An isoleucine at the end of a helix, just beyond two glycines that leave the helix face low and open, marked the middle of the binding site on the regulatory protein RecX from Chlorobiaceae. No laboratory measurements were made: every structure and outcome described here came from computation.

The target sequence was: MSDSDTRKALNRAIGYLGIREHSRQEIRGKLKRNGFSDETIEKVLERLDTLNLLDDLSFARNFIRSRTRVKPSGLYKLRYELRQKGVPDDIAEEALREYDSAAQCLNAALKKMPFLKGDQEHRRKKLHTHLVNRGFDSQTIRQTLDELLTN

The starting design, a 90-residue helical minibinder, was: SDDEEREARKRALAAIVRRQLGKYRRAIRRILGSGVVPAVEEAAIDLISRLFEARKETRGKPVTAEEERRIAGILKEEFKRLMRLRKLVQ

That isoleucine, the target's I19, lay against V40, A43 and L47 from the binder's second helix and E78 from its third. The binder's L32, V36 and A39 covered the target's N11, R12 and Y16, while its L82, L85 and V89 followed a nonpolar strip that included the target's L10, I14, L17, L51 and L53. Every swap was made in the binder, and each mutant was compared with the template, meaning the best design up to that point.

The first mutant was A43->T + E78->I + L85->F. A43 and E78 had touched the target's I19, and L85 its I14, L17 and L53. Predicted affinity fell. T43 and I78 still reached I19, but F85 lost I14, and the binder shifted, giving up other contacts with the target's N11, G15 and I14. The new shapes probably fitted less closely, though no single swap could be blamed.

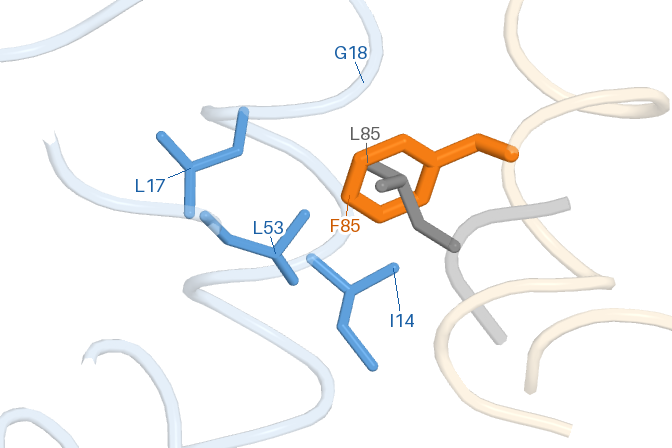
L85->F beside the target's I14, L17 and L53, with the old side chain gray, the new one orange and target residues blue. Each close-up shows one of several predicted models, with close polar atoms joined by dashes; some don't hold up in repeat predictions, and the text doesn't count them.

In A39->V + R50->Q, the alanine had rested on the target's R12 and Y16, while the arginine had no lasting partner. This mutant was expected to be a weaker binder. V39 added a contact with the target's G15 and Q50 touched nothing steadily, but the binder's V40 came away from both G15 and I19. The branched valine may have propped the helices apart.

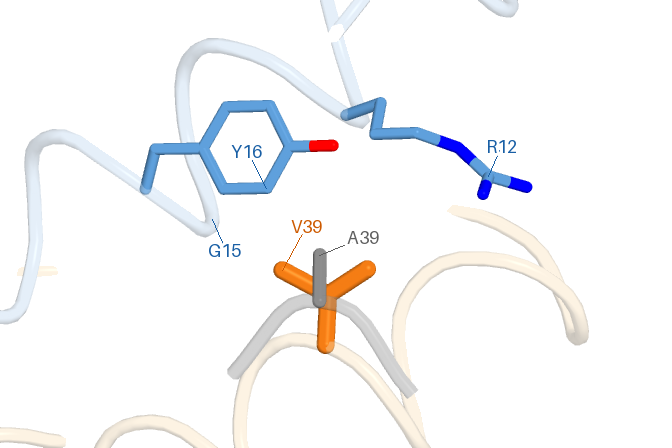
A39->V with the target's R12, G15 and Y16.

D46->E lengthened an acidic side chain in the second helix that had made no steady contact with the target. The modelled interface improved. E46 formed salt bridges with the target's R20 and K30, and the binder's A43 gained a contact with Y16. One extra methylene apparently brought the same charge within easier reach of its partners. This mutant became the template.

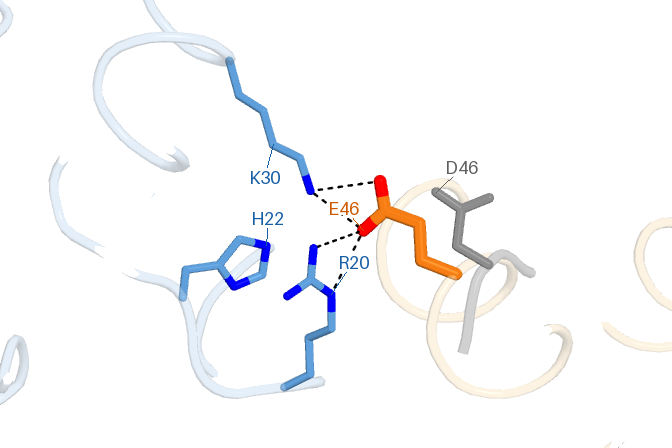
D46->E with the target's R20, H22 and K30.

Next came E42->D + A43->I + L85->Y. E42, first paired with the target's R33, now lay against K30; A43 touched Y16 and I19, and L85 sat on I14, L17 and L53. The mutant was predicted to bind far more weakly. No reliable arrangement of the complex emerged, so its contacts could not be read. A shorter acid, added bulk at position 43 and a hydroxyl on the nonpolar strip were all possible causes.

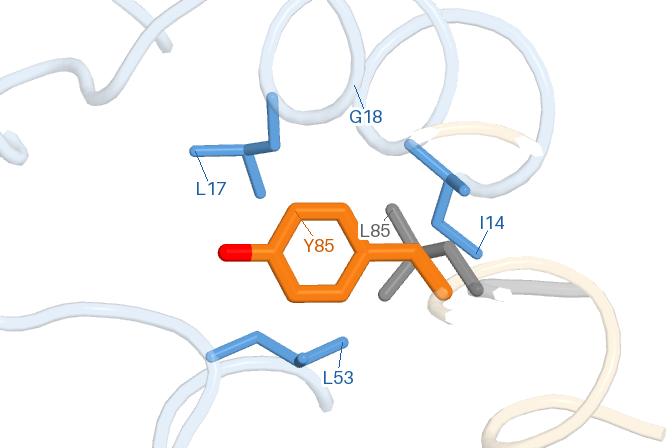
L85->Y near the target's I14, L17 and L53.

G35->V + A39->V enlarged two small residues a helical turn apart. The backbone of G35 had hydrogen-bonded to the target's R12, and A39 had touched R12 and Y16. Predicted affinity fell sharply, and the binder's position became uncertain. Since V39 had earlier been present in a milder loss, suspicion fell on V35 or the pair together: glycine permits a close backbone approach that valine could obstruct.

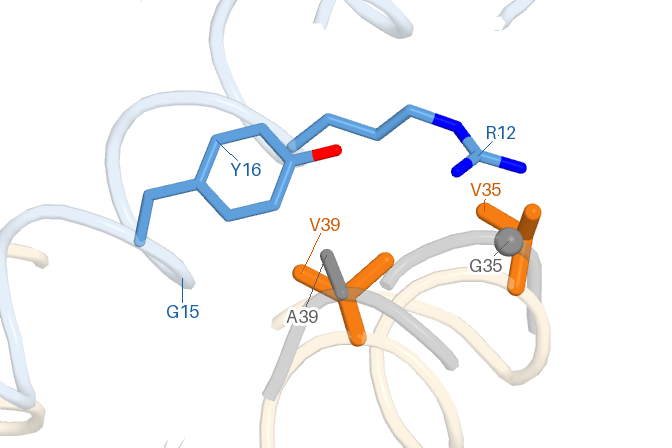
G35->V + A39->V with the target's R12, G15 and Y16.

In R50->V + L51->R + R81->N, the binder's R50 had only grazed the target's S66, its L51 had no regular partner, and R81 had hydrogen-bonded to the backbone of the target's L17 and G18. The combination was predicted to bind more tightly. V50 still grazed S66, R51 stayed free, N81 kept the bond to G18, and the binder's E46 now also lay against R20. Moving positive charge away from a basic target surface may have helped, but the swaps were not separated. All three entered the template.

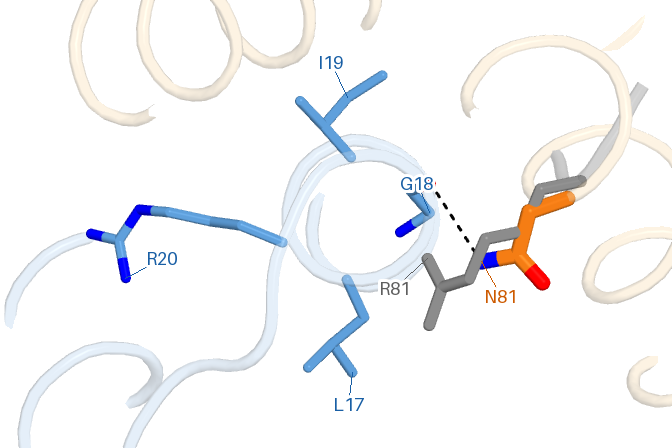
R81->N with the target's L17, G18, I19 and R20.

A43->V + V50->F added bulk at two places on the second helix, where A43 had met the target's Y16 and I19 and V50 had brushed S66. The modelled interface deteriorated severely, leaving no dependable placement. Like threonine and isoleucine before it, valine branches close to the backbone and may not have fitted at position 43, although the phenylalanine could also have interfered.

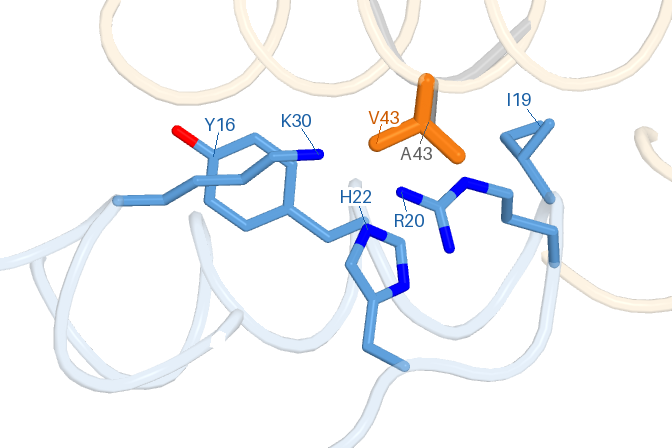
A43->V laid onto the earlier design's pose, with the target's Y16, I19 and R20.

E42->R + L82->Q + V89->L involved both main interface helices. E42 by now had a salt bridge with the target's K30, L82 covered I14 and G18, and V89 touched L10, I14 and L51 while its backbone hydrogen-bonded to R47. A much weaker binder was expected. The complex was too uncertain to inspect, but a positive charge facing lysine and a polar amide facing isoleucine were plausible liabilities, as was the longer leucine.

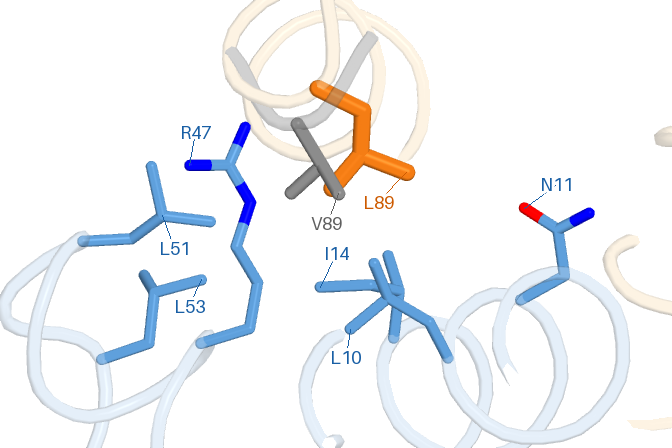
V89->L with the target's L10, I14, R47 and L51.

E42->Y + E78->L exchanged two acids for uncharged residues, one having paired with the target's K30 and the other having leaned on I19. The swaps were predicted to be very harmful, and no settled binding mode remained. Leucine seemed chemically suited to I19, so the loss of charge opposite K30 was the simpler explanation, though an untested one.

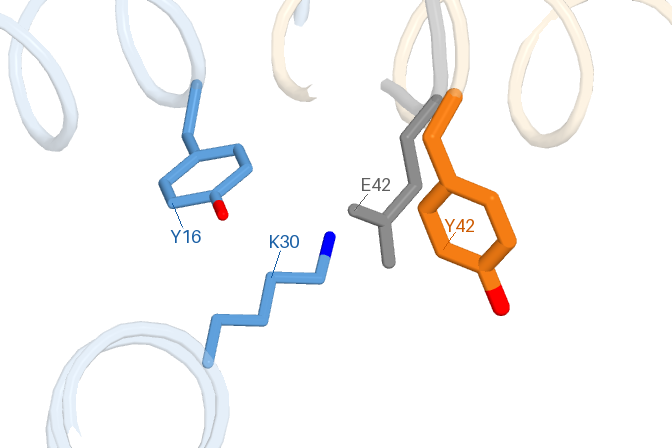
E42->Y laid onto the earlier design's pose, with the target's Y16 and K30.

E42->Q + R86->V again altered the partner of the target's K30, along with an arginine that had only skimmed I14. Predicted affinity dropped steeply, with no trustworthy model of the complex. Glutamine is nearly the same shape as glutamate, which suggested that the charge mattered. Valine, however, is a poor helix former and may have contributed.

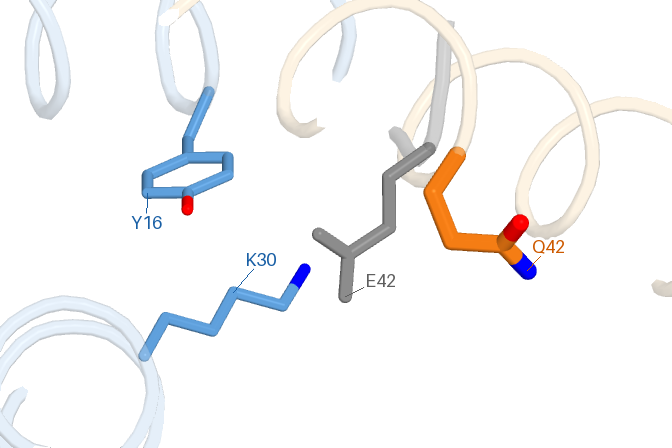
E42->Q laid onto the earlier design's pose, with the target's Y16 and K30.

In E42->H + E53->Q + N81->F, the old residues had respectively bridged to the target's K30, brushed K71 and hydrogen-bonded to the backbone of G18. This mutant was predicted to bind much more weakly and found no clear position on the target. It shed two negative charges near lysines, and a phenylalanine side chain could not replace the asparagine's hydrogen bond. Any of these might have mattered.

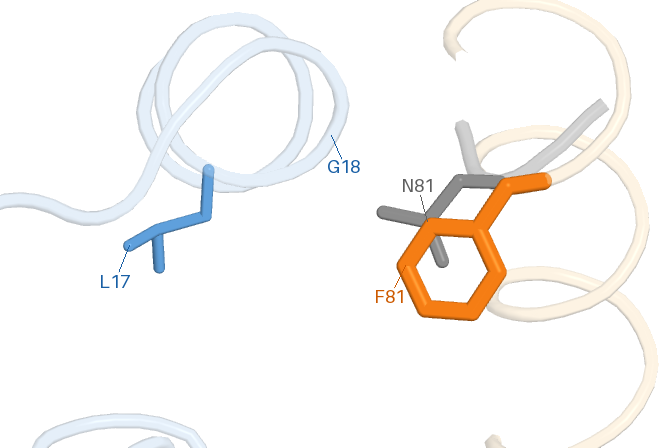
N81->F laid onto the earlier design's pose, with the target's L17 and G18.

E46->D + E78->Y shortened the acid that bridged to the target's R20 and K30 and placed a ring where glutamate had touched I19. The modelled interface deteriorated. Y78 lay against G18 and I19 and hydrogen-bonded to the backbone of G15, and nearby binder residues gained contacts too. Yet D46 had no steady partner, and the binder's V40 and E42 stopped resting on I19 and K30, respectively. These losses apparently outweighed the gains.

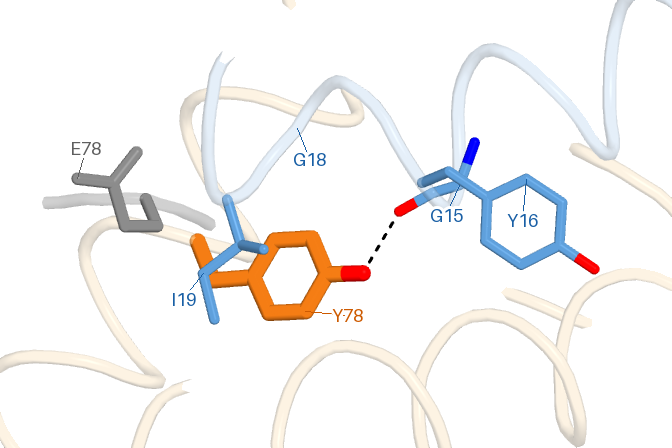
E78->Y with the target's G15, G18 and I19.

A54->R changed a binder loop residue that had no lasting contact with the target. The swap was predicted to be harmless, leaving affinity about the same. R54 found no partner either, presumably because it lay too far from the target, and the template was kept.

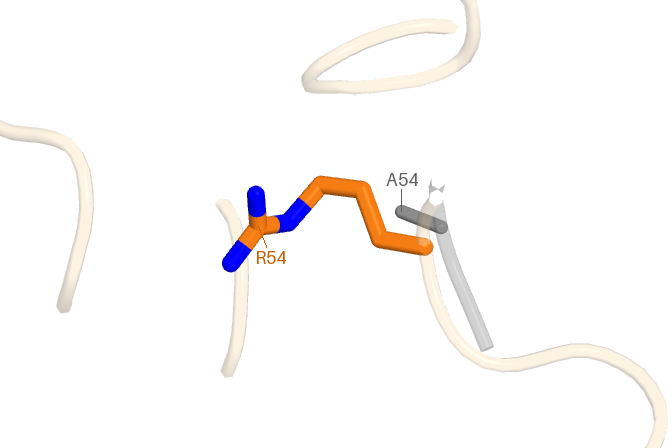
A54->R, with no target residue close enough to be drawn.

L32->N replaced a leucine in the first helix that lay against the target's N11 and hydrogen-bonded to it through the backbone. This single swap was expected to give a far weaker binder. N32 hardly reached N11, and the binder's distant E46 no longer rested against R20. Although N11 is polar, a polar partner did not suit it here; leucine's nonpolar bulk probably held the backbone in place for the hydrogen bond.

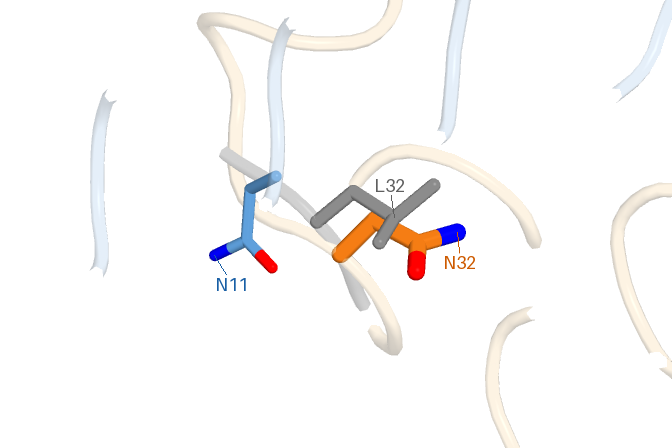
L32->N beside the target's N11.

E46->D + V50->I altered the partner of the target's R20 and K30 and the valine that skimmed S66. Predicted affinity fell. I50 still only skimmed S66, and the binder's E42 and L47 gained contacts with R33 and I19. This time D46 kept the salt bridges but lost the close packing against R20. Glutamate's longer chain thus seemed useful beyond delivering a charge, though an effect of I50 could not be excluded.

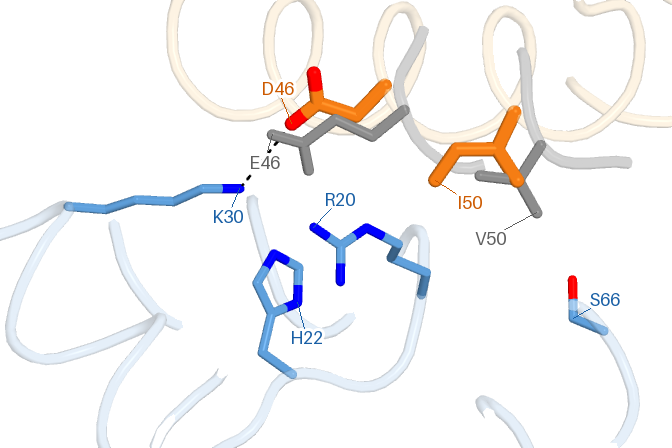
E46->D + V50->I with the target's R20, K30 and S66.

A54->R + R55->P changed adjacent loop residues, of which only R55 had touched the target, at V70. The pair was predicted to be helpful. Neither new residue made a steady contact, but the binder's D2, far away in sequence, gained salt bridges with the target's K71, K77 and R134. Because A54->R alone had been neutral, the proline was the likely cause, alone or with R54. It may have stiffened the loop or relieved repulsion, letting the first helix approach. Both swaps joined the template.

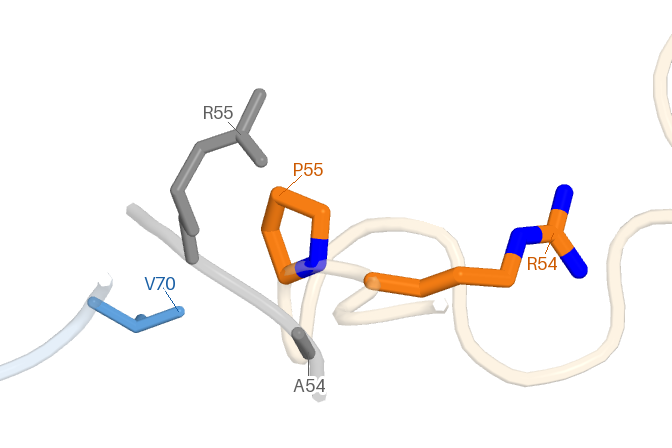
A54->R + R55->P near the target's V70.

L85->H put a polar ring in place of the leucine that covered the target's I14, L17 and L53. On its own, it was predicted to weaken binding greatly, and the binder could no longer be placed with any certainty. Together with the mutants containing phenylalanine and tyrosine here, this suggested that the patch favored an aliphatic side chain over a flat ring.

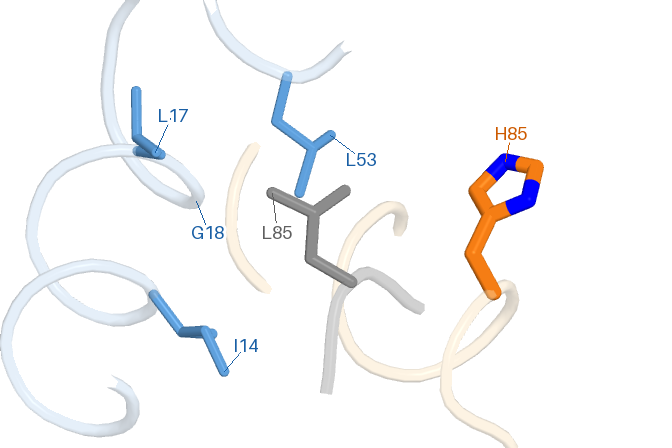
L85->H laid onto the earlier design's pose, with the target's I14, L17 and L53.

In E42->D + A43->L + V50->F, E42 had lain against the target's K30 and A43 against Y16 and I19, while the backbone of V50 had come to hydrogen-bond with R69. The modelled interface deteriorated badly, and no credible complex was obtained. D42 and F50 had each appeared in an earlier large loss, as had extra bulk at position 43, so their effects remained entangled.

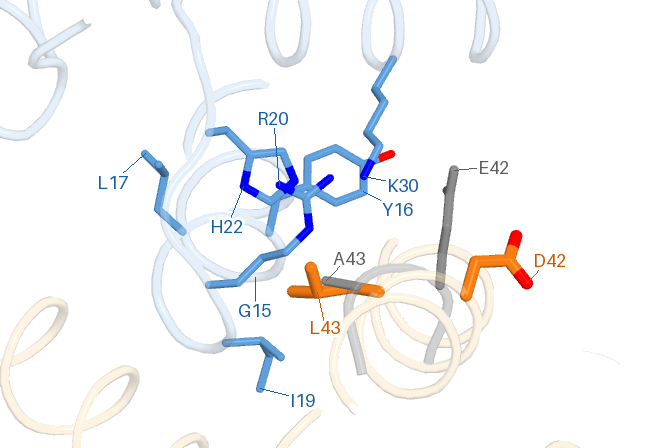
E42->D + A43->L laid onto the earlier design's pose, with the target's Y16, I19 and K30.

The best design overall carried D46->E + R50->V + L51->R + A54->R + R55->P + R81->N, and it was predicted to bind far more tightly than the starting design, through a confidently modelled interface.

Its sequence was: SDDEEREARKRALAAIVRRQLGKYRRAIRRILGSGVVPAVEEAAIELISVRFERPKETRGKPVTAEEERRIAGILKEEFKNLMRLRKLVQ

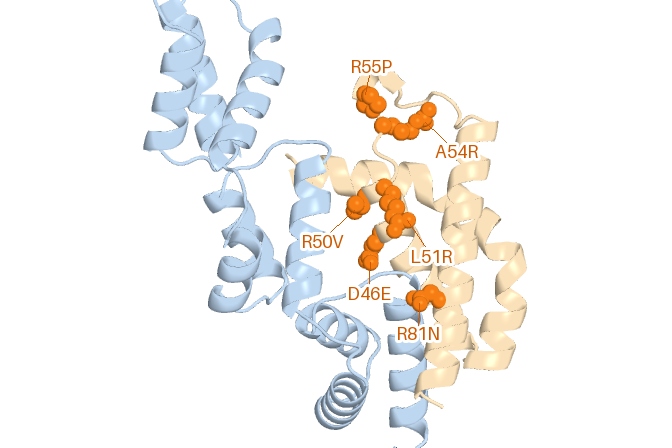
The whole final complex, with the target pale blue, the binder pale orange and the side chains that differ from the start as orange spheres.

The predictions favored a close, mostly nonpolar fit along the target helix from N11 to I19. The clearest evidence was for leucine at binder position 32, against N11, and at 85, against I14, L17 and L53. The binder's L82 and V89 extended that cover, V40, L47 and E78 surrounded the target's I19, and N81 offered a hydrogen bond to the backbone of G18. Small residues were favored at binder positions 35, 39 and 43, although larger ones were only tried alongside other swaps.

Around this core, the predictions favored acids facing the target's basic residues. Glutamate at binder position 46 served R20 and K30 better than aspartate, and every mutant that replaced E42, always with other swaps, fared much worse. The binder's D2 and E5 met the basic patch around the target's K71, with D2 engaging it once proline was in the loop at 55. The changes to avoid, by these predictions, were polar residues at 32 or 85, rings at 85, added bulk where the second helix lay closest to the target, and shortening or removing the acids opposite R20 and K30.